# Side-chain chemistry of a minibinder against a KTSC domain-containing protein

The site on this KTSC domain-containing protein posed a mixed chemical problem. Tyrosine rings lay among lysine and arginine side chains, so a binder had to accommodate both nonpolar surface and charged groups that are costly to remove from water. Edits were made to an 84-residue minibinder, each candidate being compared with the best design up to that point, the parent sequence. All structures and binding effects were predicted computationally, without experimental measurement.

Target sequence: MERKSVKSSKVKSIGYDEDTCILEVEFNNSSIYHYHGVPLKLYNRLMNDSSKGRFMKNKIRYKYKNSCIKK

Starting binder sequence: SENEFIRVFRQNGGDPAAAAQLIERRIRQDPDHPIFSGVVDLFEQLSRAQLREMLRLVERLARRFPRVEPLRFMIEDVRERLNQ

Folding the sequences together gives this model.
């Protein structure tokens, strides 16, 4: 999955697969998470949000099933 | 439509333990992928004393359920709020 680098104090890069609805997030500590069932509209809002770390906390982190794919 | 964490918190006299019981119930319902929608909104409404109690309660849950990673995120979130 291709990821786009972002400017954020907590998030390093973000990728999204429209076919699987999987959001992939690399954090600045090098961990990588998959979030499942994330709608495309929500991904677009994340990419346009000025505070991606806060967006992740408030809209993604606790609402979508997730797995750590790299520590 | 109403945030269940805030609802149980208020219905029990503003007691963080009620929210912690809801967290545990959701873990037991789906131990592999528990969902805690709305928990951040609760943390935003807690006093500093309630945040300290919430921290102790979530730390206890994290010791009992060490594979539930969102508990670790909750600990970080509450600690960050206490340091503000």
């Amino acid at each position: 999955m291709e990821r786009k680098s972002v400017k954020s104090s907590k998030v390093k890069s973000i990728g999204y697969d429209e076919d699987t609805c999987i959001l992939e997030v690399e954090f600045n500590n090098s961990s990588i998470y998959h979030y499942h069932g994330v709608p495309l509209k929500l991904y677009n809002r994340l990419m346009n949000d000025s505070s991606k770390g806060r967006f992740m906390k408030n809209k993604i982190r606790y609402k979508y099933k997730n797995s750590c794919i790299k520590k | 439509s109403e945030n269940e964490f805030i609802r149980v918190f208020r219905q029990n006299g503003g007691d963080p333990a009620a929210a912690a019981q809801l967290i545990e119930r959701r873990i037991r319902q789906d131990p592999d992928h528990p969902i805690f929608s709305g928990v951040v909104d609760l943390f935003e409404q807690l006093s500093r004393a309630q945040l300290r109690e919430m921290l102790r309660l979530v730390e206890r849950l994290a010791r009992r359920f060490p594979r539930v990673e969102p508990l670790r995120f909750m600990i970080e979130d509450v600690r960050e709020r206490l340091n503000q």

## Glu69→Asp

Glu69→Asp, in binder helix 5, made binding more likely, by the model. The starting design could not be placed reliably on the target, whereas this candidate could, with Asp69 grazing target Tyr33, Cys68 and Lys71. Because the edit kept the charge and removed one methylene group, a shorter reach probably suited this position. The candidate became the parent sequence.

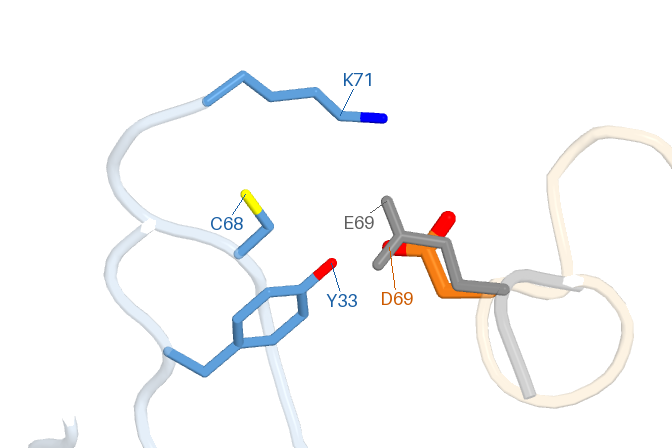
Glu69→Asp is shown with target Tyr33, Cys68 and Lys71, the old side chain in gray, the new in orange and target residues in blue. The close-ups each come from a single predicted structure, whose polar contacts are dashed; only those that persist from model to model count as bonds in the text.

## Ile35→Asp/Met74→Leu

Ile35→Asp/Met74→Leu was predicted to be harmful and was not kept. In the parent sequence, loop residue Ile35 rested against target Lys63, while Met74 in helix 5 packed against target Tyr62 and made a backbone hydrogen bond to it. The candidate had no dependable binding geometry, and disruption of either nonpolar contact could have been responsible.

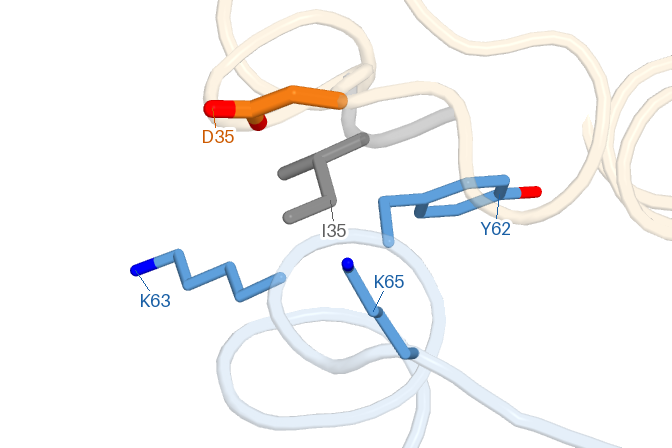
Ile35→Asp is overlaid on the earlier pose beside target Tyr62, Lys63 and Lys65.

## Glu59→Gln/Ala62→Leu/Pro70→Val

With Glu59→Gln/Ala62→Leu/Pro70→Val, the model found binding much less likely, and the parent sequence stood. Binder Glu59 and Ala62, in helix 4, had made no persistent target contact, while Pro70 in helix 5 had lain against target Tyr62. No reliable complex emerged, so the contacts could not identify the damaging change.

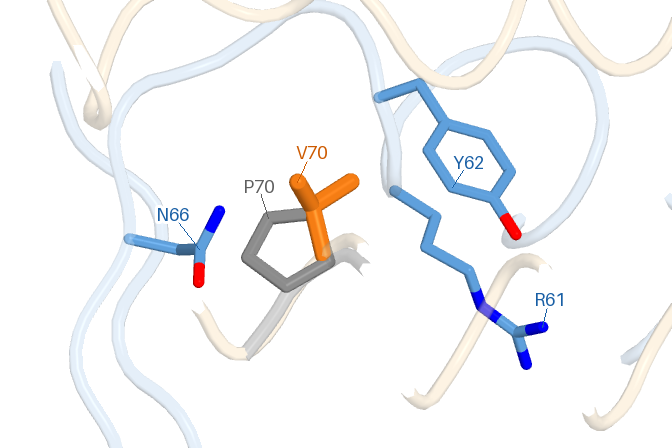
Pro70→Val is superimposed on the earlier pose with target Arg61, Tyr62 and Asn66.

## Phe73→Asp/Met74→Leu

The helix 5 pair Phe73→Asp/Met74→Leu was predicted to be very harmful and was discarded. Binder Phe73 had covered target Tyr33, Arg61 and Tyr62, the last shared with binder Met74. The candidate's placement was uncertain. Exchanging a broad ring for a short carboxylate plausibly sacrificed packing, although the leucine may also have contributed.

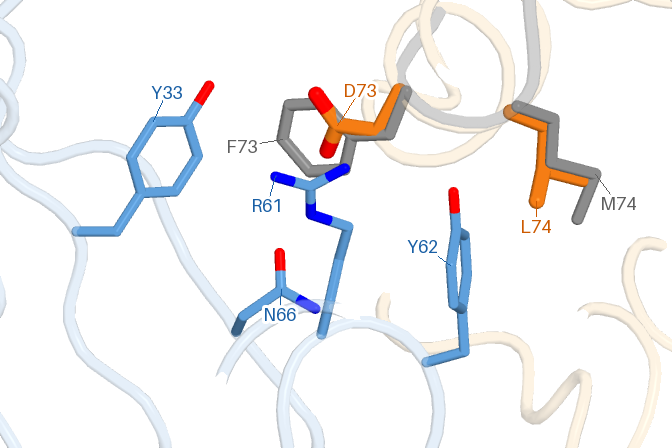
Phe73→Asp/Met74→Leu is laid onto the earlier pose near target Tyr33, Arg61, Tyr62 and Asn66.

## Glu44→Gln/Asp69→Asn/Glu80→Lys

The candidate carrying Glu44→Gln/Asp69→Asn/Glu80→Lys was far less likely to bind, by the model, and was set aside. Binder Glu44 in helix 3 had only brushed target Asn58, and Asp69 was also lightly engaged, but Glu80 in helix 5 had formed salt bridges with target Lys10 and Lys57. Removing three acids and adding a lysine probably worked against this basic surface, which would explain why no clear pose remained.

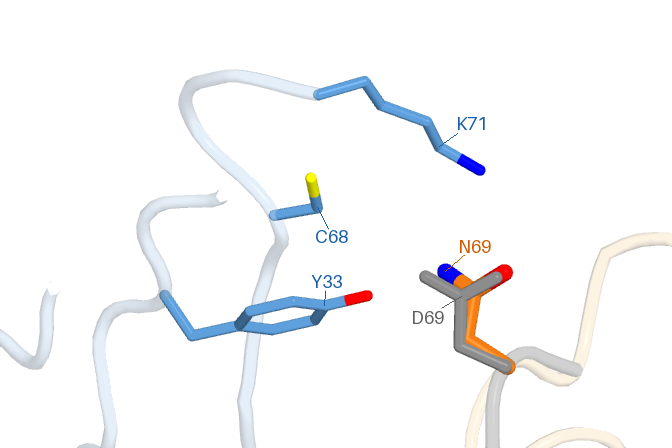
Asp69→Asn is overlaid on the earlier pose with target Tyr33, Cys68 and Lys71.

## His33→Tyr/Ile35→Thr/Pro70→Val

His33→Tyr/Ile35→Thr/Pro70→Val was predicted to be very helpful, and all three edits were carried forward. In the binder loop, His33 had touched only target Lys65, whereas tyrosine also reached Asn66. Binder Thr35 extended the isoleucine's contact with target Lys63 to Tyr64 and Lys65, and binder Val70 took over the proline's packing against target Tyr62.

Elsewhere, binder Phe73 and Met74 lost their backbone hydrogen bonds to target Tyr62, and Phe73 no longer packed against it. Broader loop contact may have outweighed these losses, but no single edit could be credited.

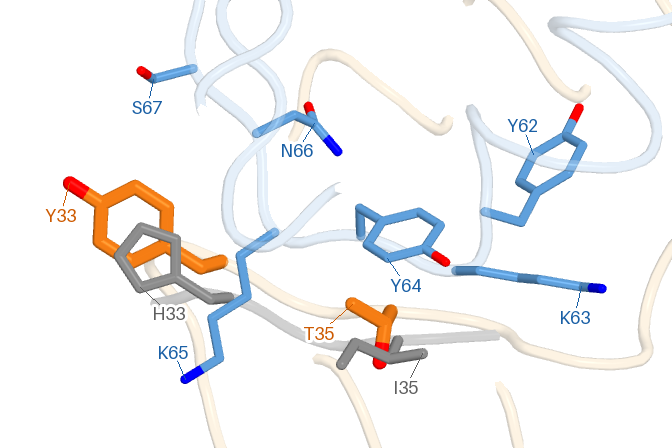
His33→Tyr/Ile35→Thr is shown with target Tyr62, Lys63, Tyr64, Lys65, Asn66 and Ser67.

## Thr35→Ala/Val39→Leu/Phe73→Ser

By the model, Thr35→Ala/Val39→Leu/Phe73→Ser made binding much less likely, so the parent sequence was retained. Binder Thr35 had spanned target Lys63 to Lys65, Val39 in binder helix 3 had met target Tyr62, and binder Phe73 had covered target Tyr33 and Arg61. Shrinking two of these side chains while enlarging the other may have spoiled the fit, as no trustworthy arrangement was found.

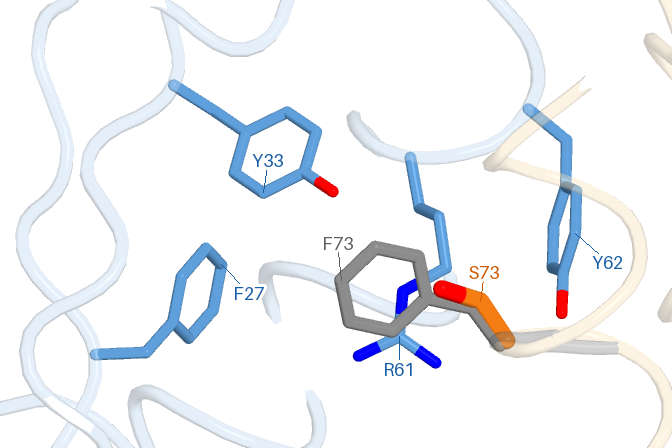
Phe73→Ser is superimposed on the earlier pose beside target Phe27, Tyr33, Arg61 and Tyr62.

## Leu22→Ala/Phe73→Gln

Leu22→Ala/Phe73→Gln was predicted to help and entered the parent sequence. Position 22, in binder helix 2, had no lasting target contact before or after. Binder Gln73 preserved the ring's packing against target Tyr33 and Arg61 and added a hydrogen bond to target Tyr35, suggesting that an amide suited this partly polar patch, although the edit was not isolated.

Binder Asp69 also gained a backbone hydrogen bond to target Tyr33, packing against target Cys68 and a hydrogen bond to that cysteine's backbone. Binder Glu80 lost its salt bridge with target Lys57.

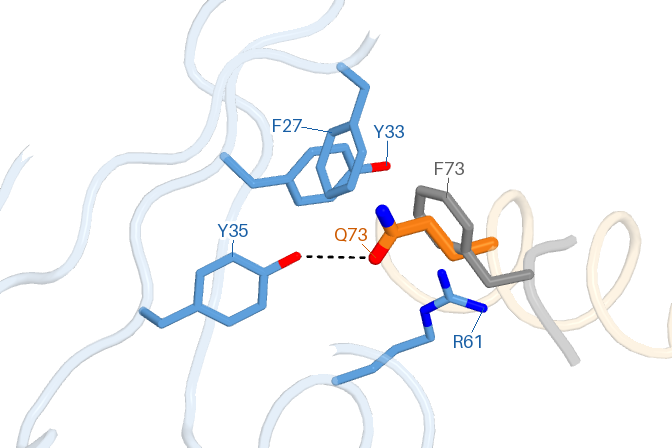
Phe73→Gln is shown with target Phe27, Tyr33, Tyr35 and Arg61.

## Gln73→Asp/Met74→Gln

The model judged Gln73→Asp/Met74→Gln very harmful, and neither edit was kept. The first shortened and charged the side chain that had reached target Tyr35; the second put a polar amide where methionine had lain against target Tyr62. Either could have cost helix 5 its fit, and the binder could no longer be positioned with confidence.

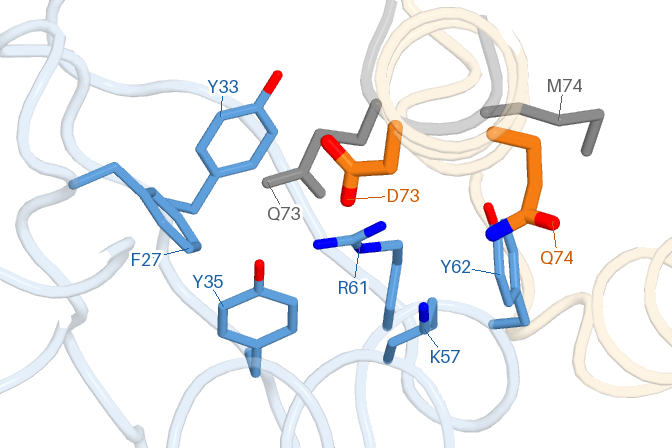
Gln73→Asp/Met74→Gln is laid onto the earlier pose with target Phe27, Tyr33, Tyr35, Lys57, Arg61 and Tyr62.

## Gln73→Asp

Gln73→Asp alone left the candidate far less likely to bind, by the model, and was rejected. The glutamine had engaged target Tyr33, Tyr35 and Arg61, whereas aspartate yielded no reliable complex. A neighbouring arginine was thus insufficient reason to introduce an acid. Aspartate was probably too short, and too costly to desolvate beside the rings.

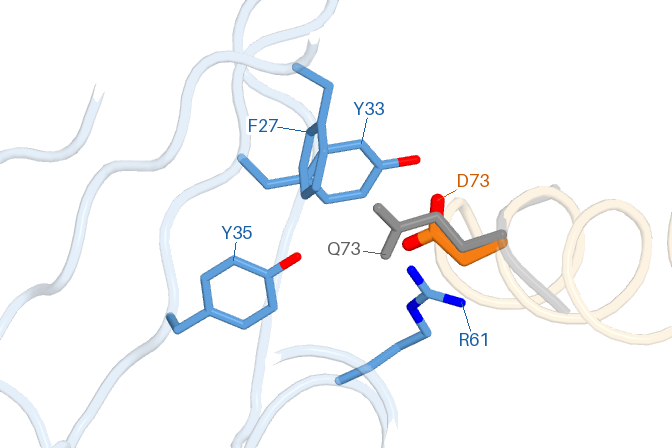
Gln73→Asp is overlaid on the earlier pose near target Phe27, Tyr33, Tyr35 and Arg61.

## Asp69→Glu/Gln73→Asp

Asp69→Glu/Gln73→Asp was predicted to do great harm and was dropped. Binder Glu69 only skimmed target Tyr33 and Cys68, without the aspartate's hydrogen bonds. Binder Asp73 still met target Arg61 but lost target Tyr33 and Tyr35. The salt bridge from binder Glu80 to target Lys57 returned, yet apparently could not compensate for the reduced contact with the target's strands.

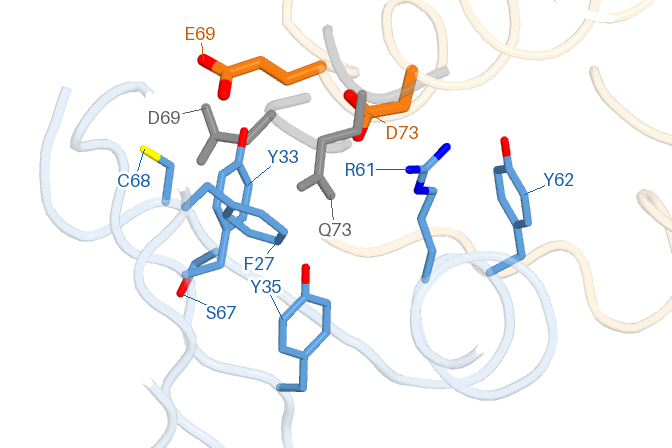
Asp69→Glu/Gln73→Asp is shown with target Phe27, Tyr33, Tyr35, Arg61, Tyr62, Ser67 and Cys68.

## Ala20→Leu/Thr35→Asp/Met74→Leu

After Ala20→Leu/Thr35→Asp/Met74→Leu, modelled binding was much less likely, and the parent sequence stayed. Ala20 in binder helix 2 had no regular target partner, so the lack of a settled pose more plausibly arose from replacing binder Thr35, against target Lys63 to Lys65, or binder Met74, against target Tyr62. Their effects were not separated.

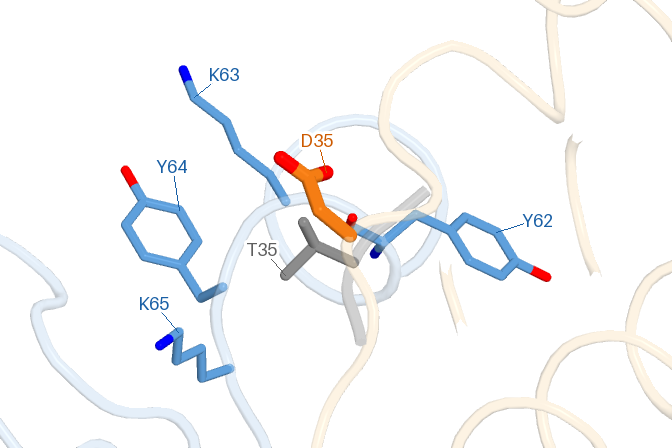
Thr35→Asp is superimposed on the earlier pose with target Tyr62, Lys63, Tyr64 and Lys65.

## Gln73→Arg

Gln73→Arg was predicted to be harmful, so glutamine was retained. Arginine maintained packing against target Tyr33 and Arg61 and also reached Phe27, but lost the hydrogen bond to target Tyr35. That loss, or a positive charge beside target Arg61, may have outweighed the added contact.

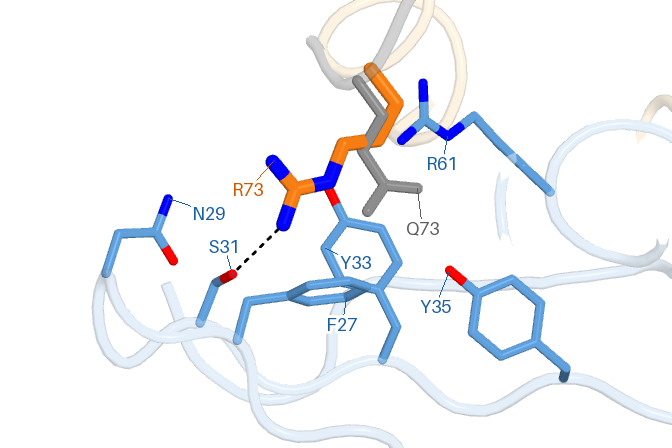
Gln73→Arg is shown with target Phe27, Asn29, Ser31, Tyr33, Tyr35 and Arg61.

## Phe36→Leu

The loop edit Phe36→Leu made binding far less likely, by the model, and was not adopted. Like phenylalanine, leucine packed against target Tyr62 and shared a backbone-to-backbone hydrogen bond with it. However, neighbouring binder Thr35 lost its contacts with target Lys63, Tyr64 and Lys65. The aromatic ring therefore seemed to support the loop's shape, beyond making a contact of its own.

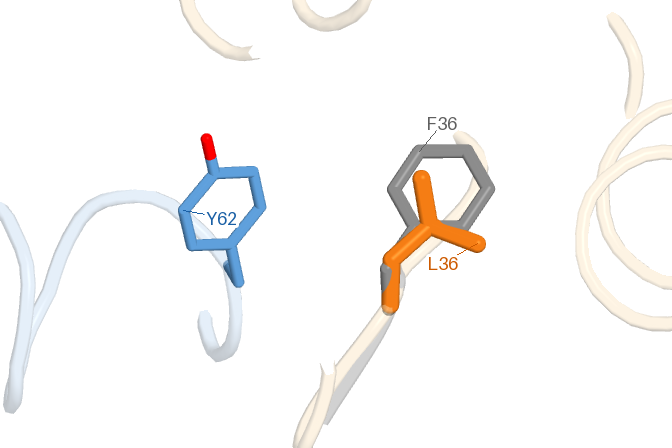
Phe36→Leu is shown beside target Tyr62.

## Phe36→Arg/Asp69→Asn

Phe36→Arg/Asp69→Asn was strongly harmful in the prediction, leaving the parent sequence unchanged. Arginine introduced a charge where the ring had met target Tyr62, and asparagine neutralized the residue hydrogen-bonded to target Tyr33 and Cys68. With no credible pose to inspect, disturbance of the loop and of helix 5 both remained possible.

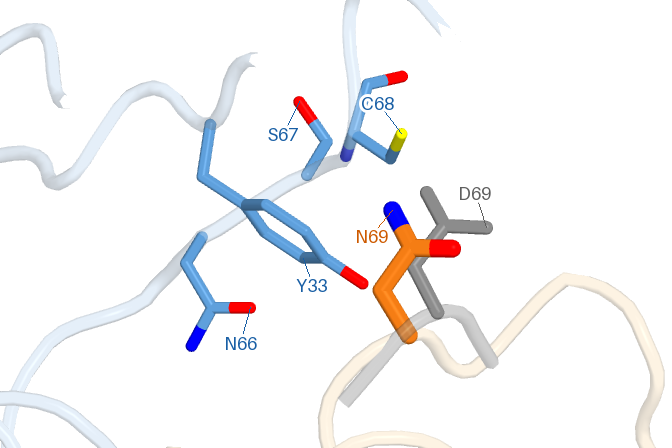
Asp69→Asn is laid onto the earlier pose near target Tyr33, Asn66, Ser67 and Cys68.

## Gln21→Arg/Ala62→Leu

With Gln21→Arg/Ala62→Leu, the candidate was more likely to bind, by the model, and became the parent sequence. Neither position, in binder helices 2 and 4 respectively, touched the target consistently before or after, so direct contacts did not explain the gain. An effect on the binder's own fold was possible. Ala62→Leu had also appeared in a rejected combination, a reminder that a group's outcome need not describe each member.

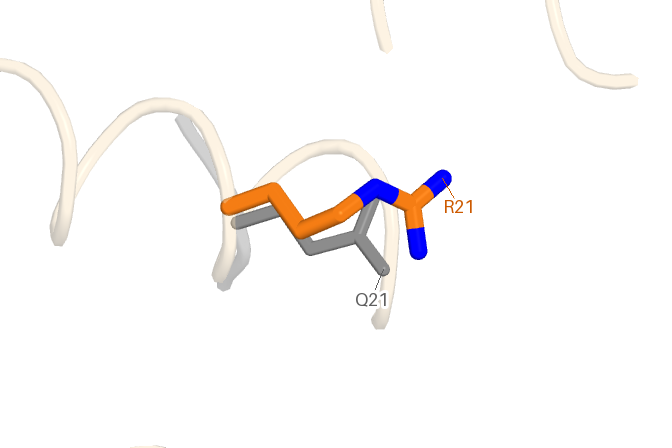
Gln21→Arg is shown with no target residue near enough to draw.

## Ser37→Ile/Val39→Ala/Glu80→Gln

Ser37→Ile/Val39→Ala/Glu80→Gln was predicted to be very harmful and went no further. Binder Ser37 had paired its backbone with that of target Tyr62, binder Val39 had packed against the same residue, and binder Glu80 had formed a salt bridge with target Lys10. The candidate lacked a well-defined pose, perhaps because a branched residue strained the loop while packing and charge pairing were reduced.

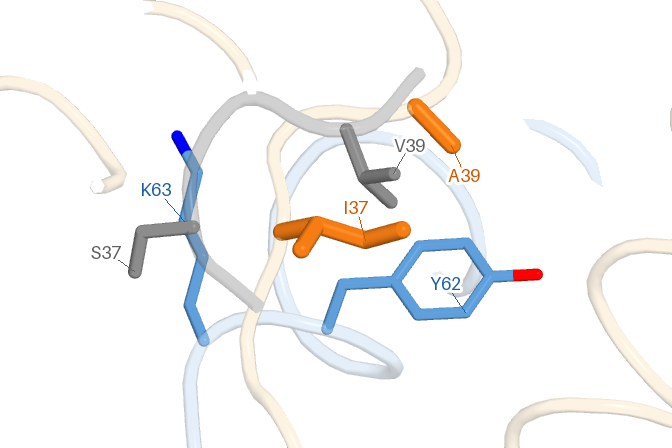
Ser37→Ile/Val39→Ala is shown with target Tyr62 and Lys63.

## Thr35→Asp/Ser37→Ala

The model made binding much less likely with Thr35→Asp/Ser37→Ala, which was discarded. The original loop residues had followed target Tyr62 to Lys65, through threonine packing and a serine backbone hydrogen bond, and their replacements gave no secure placement. Alanine could in principle keep a backbone bond, which cast suspicion on aspartate, although the serine hydroxyl may have helped shape the loop.

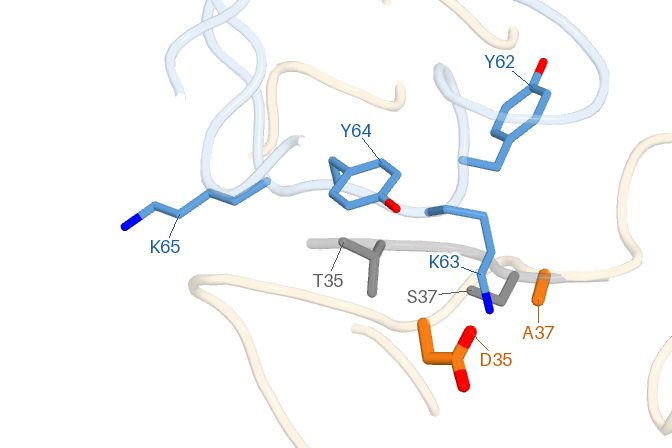
Thr35→Asp/Ser37→Ala is shown with target Tyr62, Lys63, Tyr64 and Lys65.

## Met74→Glu/Asp77→Lys

Met74→Glu/Asp77→Lys, in helix 5, was predicted to be highly harmful and was not retained. In this parent sequence, Met74 packed against target Tyr62 and again made a backbone hydrogen bond to it. Binder Asp77 lay against target Lys57, formed a salt bridge with Arg61 and hydrogen-bonded to Tyr62. The candidate could not be placed reliably, plausibly because it set an acid against a ring and a lysine among positive charges.

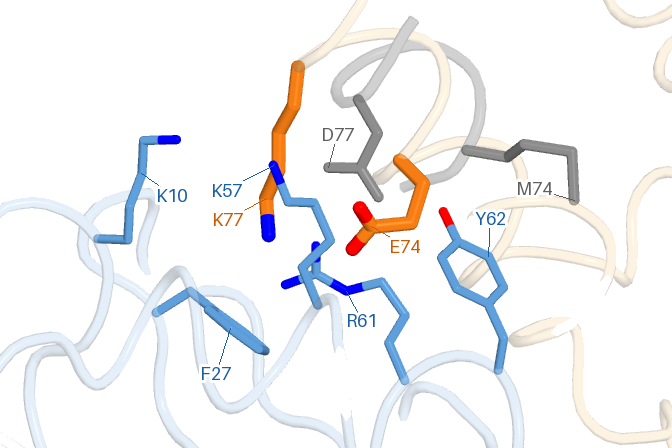
Met74→Glu/Asp77→Lys is overlaid on the earlier pose with target Lys10, Phe27, Lys57, Arg61 and Tyr62.

## The accumulated edits and the target's preferences

The best design carried Gln21→Arg/Leu22→Ala/His33→Tyr/Ile35→Thr/Ala62→Leu/Glu69→Asp/Pro70→Val/Phe73→Gln. By the model, it was far more likely to bind than the starting design, and its interface was predicted with confidence.

Final binder sequence: SENEFIRVFRQNGGDPAAAARAIERRIRQDPDYPTFSGVVDLFEQLSRAQLREMLRLVERLLRRFPRVDVLRQMIEDVRERLNQ

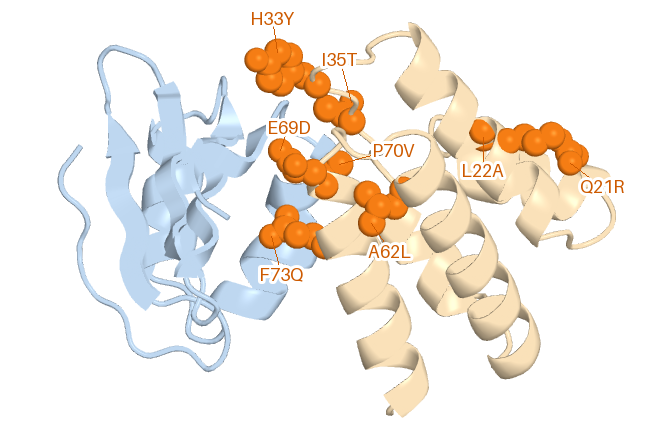
The whole final complex is shown with the target pale blue, the binder pale orange and side chains that differ from the start as orange spheres.

The predictions favored a binder that surrounded target Tyr62, with nonpolar packing from binder Phe36, Val39, Val40, Val70 and Met74 and backbone pairing from Phe36 and Ser37. Nearby, binder Tyr33 and Thr35, both neutral and hydroxyl-bearing, covered target Lys63 to Ser67. In helix 5, they favored a short acid at position 69, against target Tyr33 and Cys68, and a neutral glutamine at 73, which in the final model packed against target Tyr33 and Arg61 and hydrogen-bonded to the arginine. Binder Asp30, Asp77 and Glu80 supplied salt bridges to target Lys65, Arg61 and Lys10, respectively.

Single edits argued against leucine at binder position 36, glutamate at 69, and aspartate or arginine at 73. Combined edits argued, less directly, against aspartate at 35, asparagine at 69, replacing Ser37, Val39 or Met74, and removing the acids at 77 and 80. Although the site was rich in positive charge, the predictions favored acids only at particular positions, with mostly nonpolar or neutral side chains over the tyrosine rings.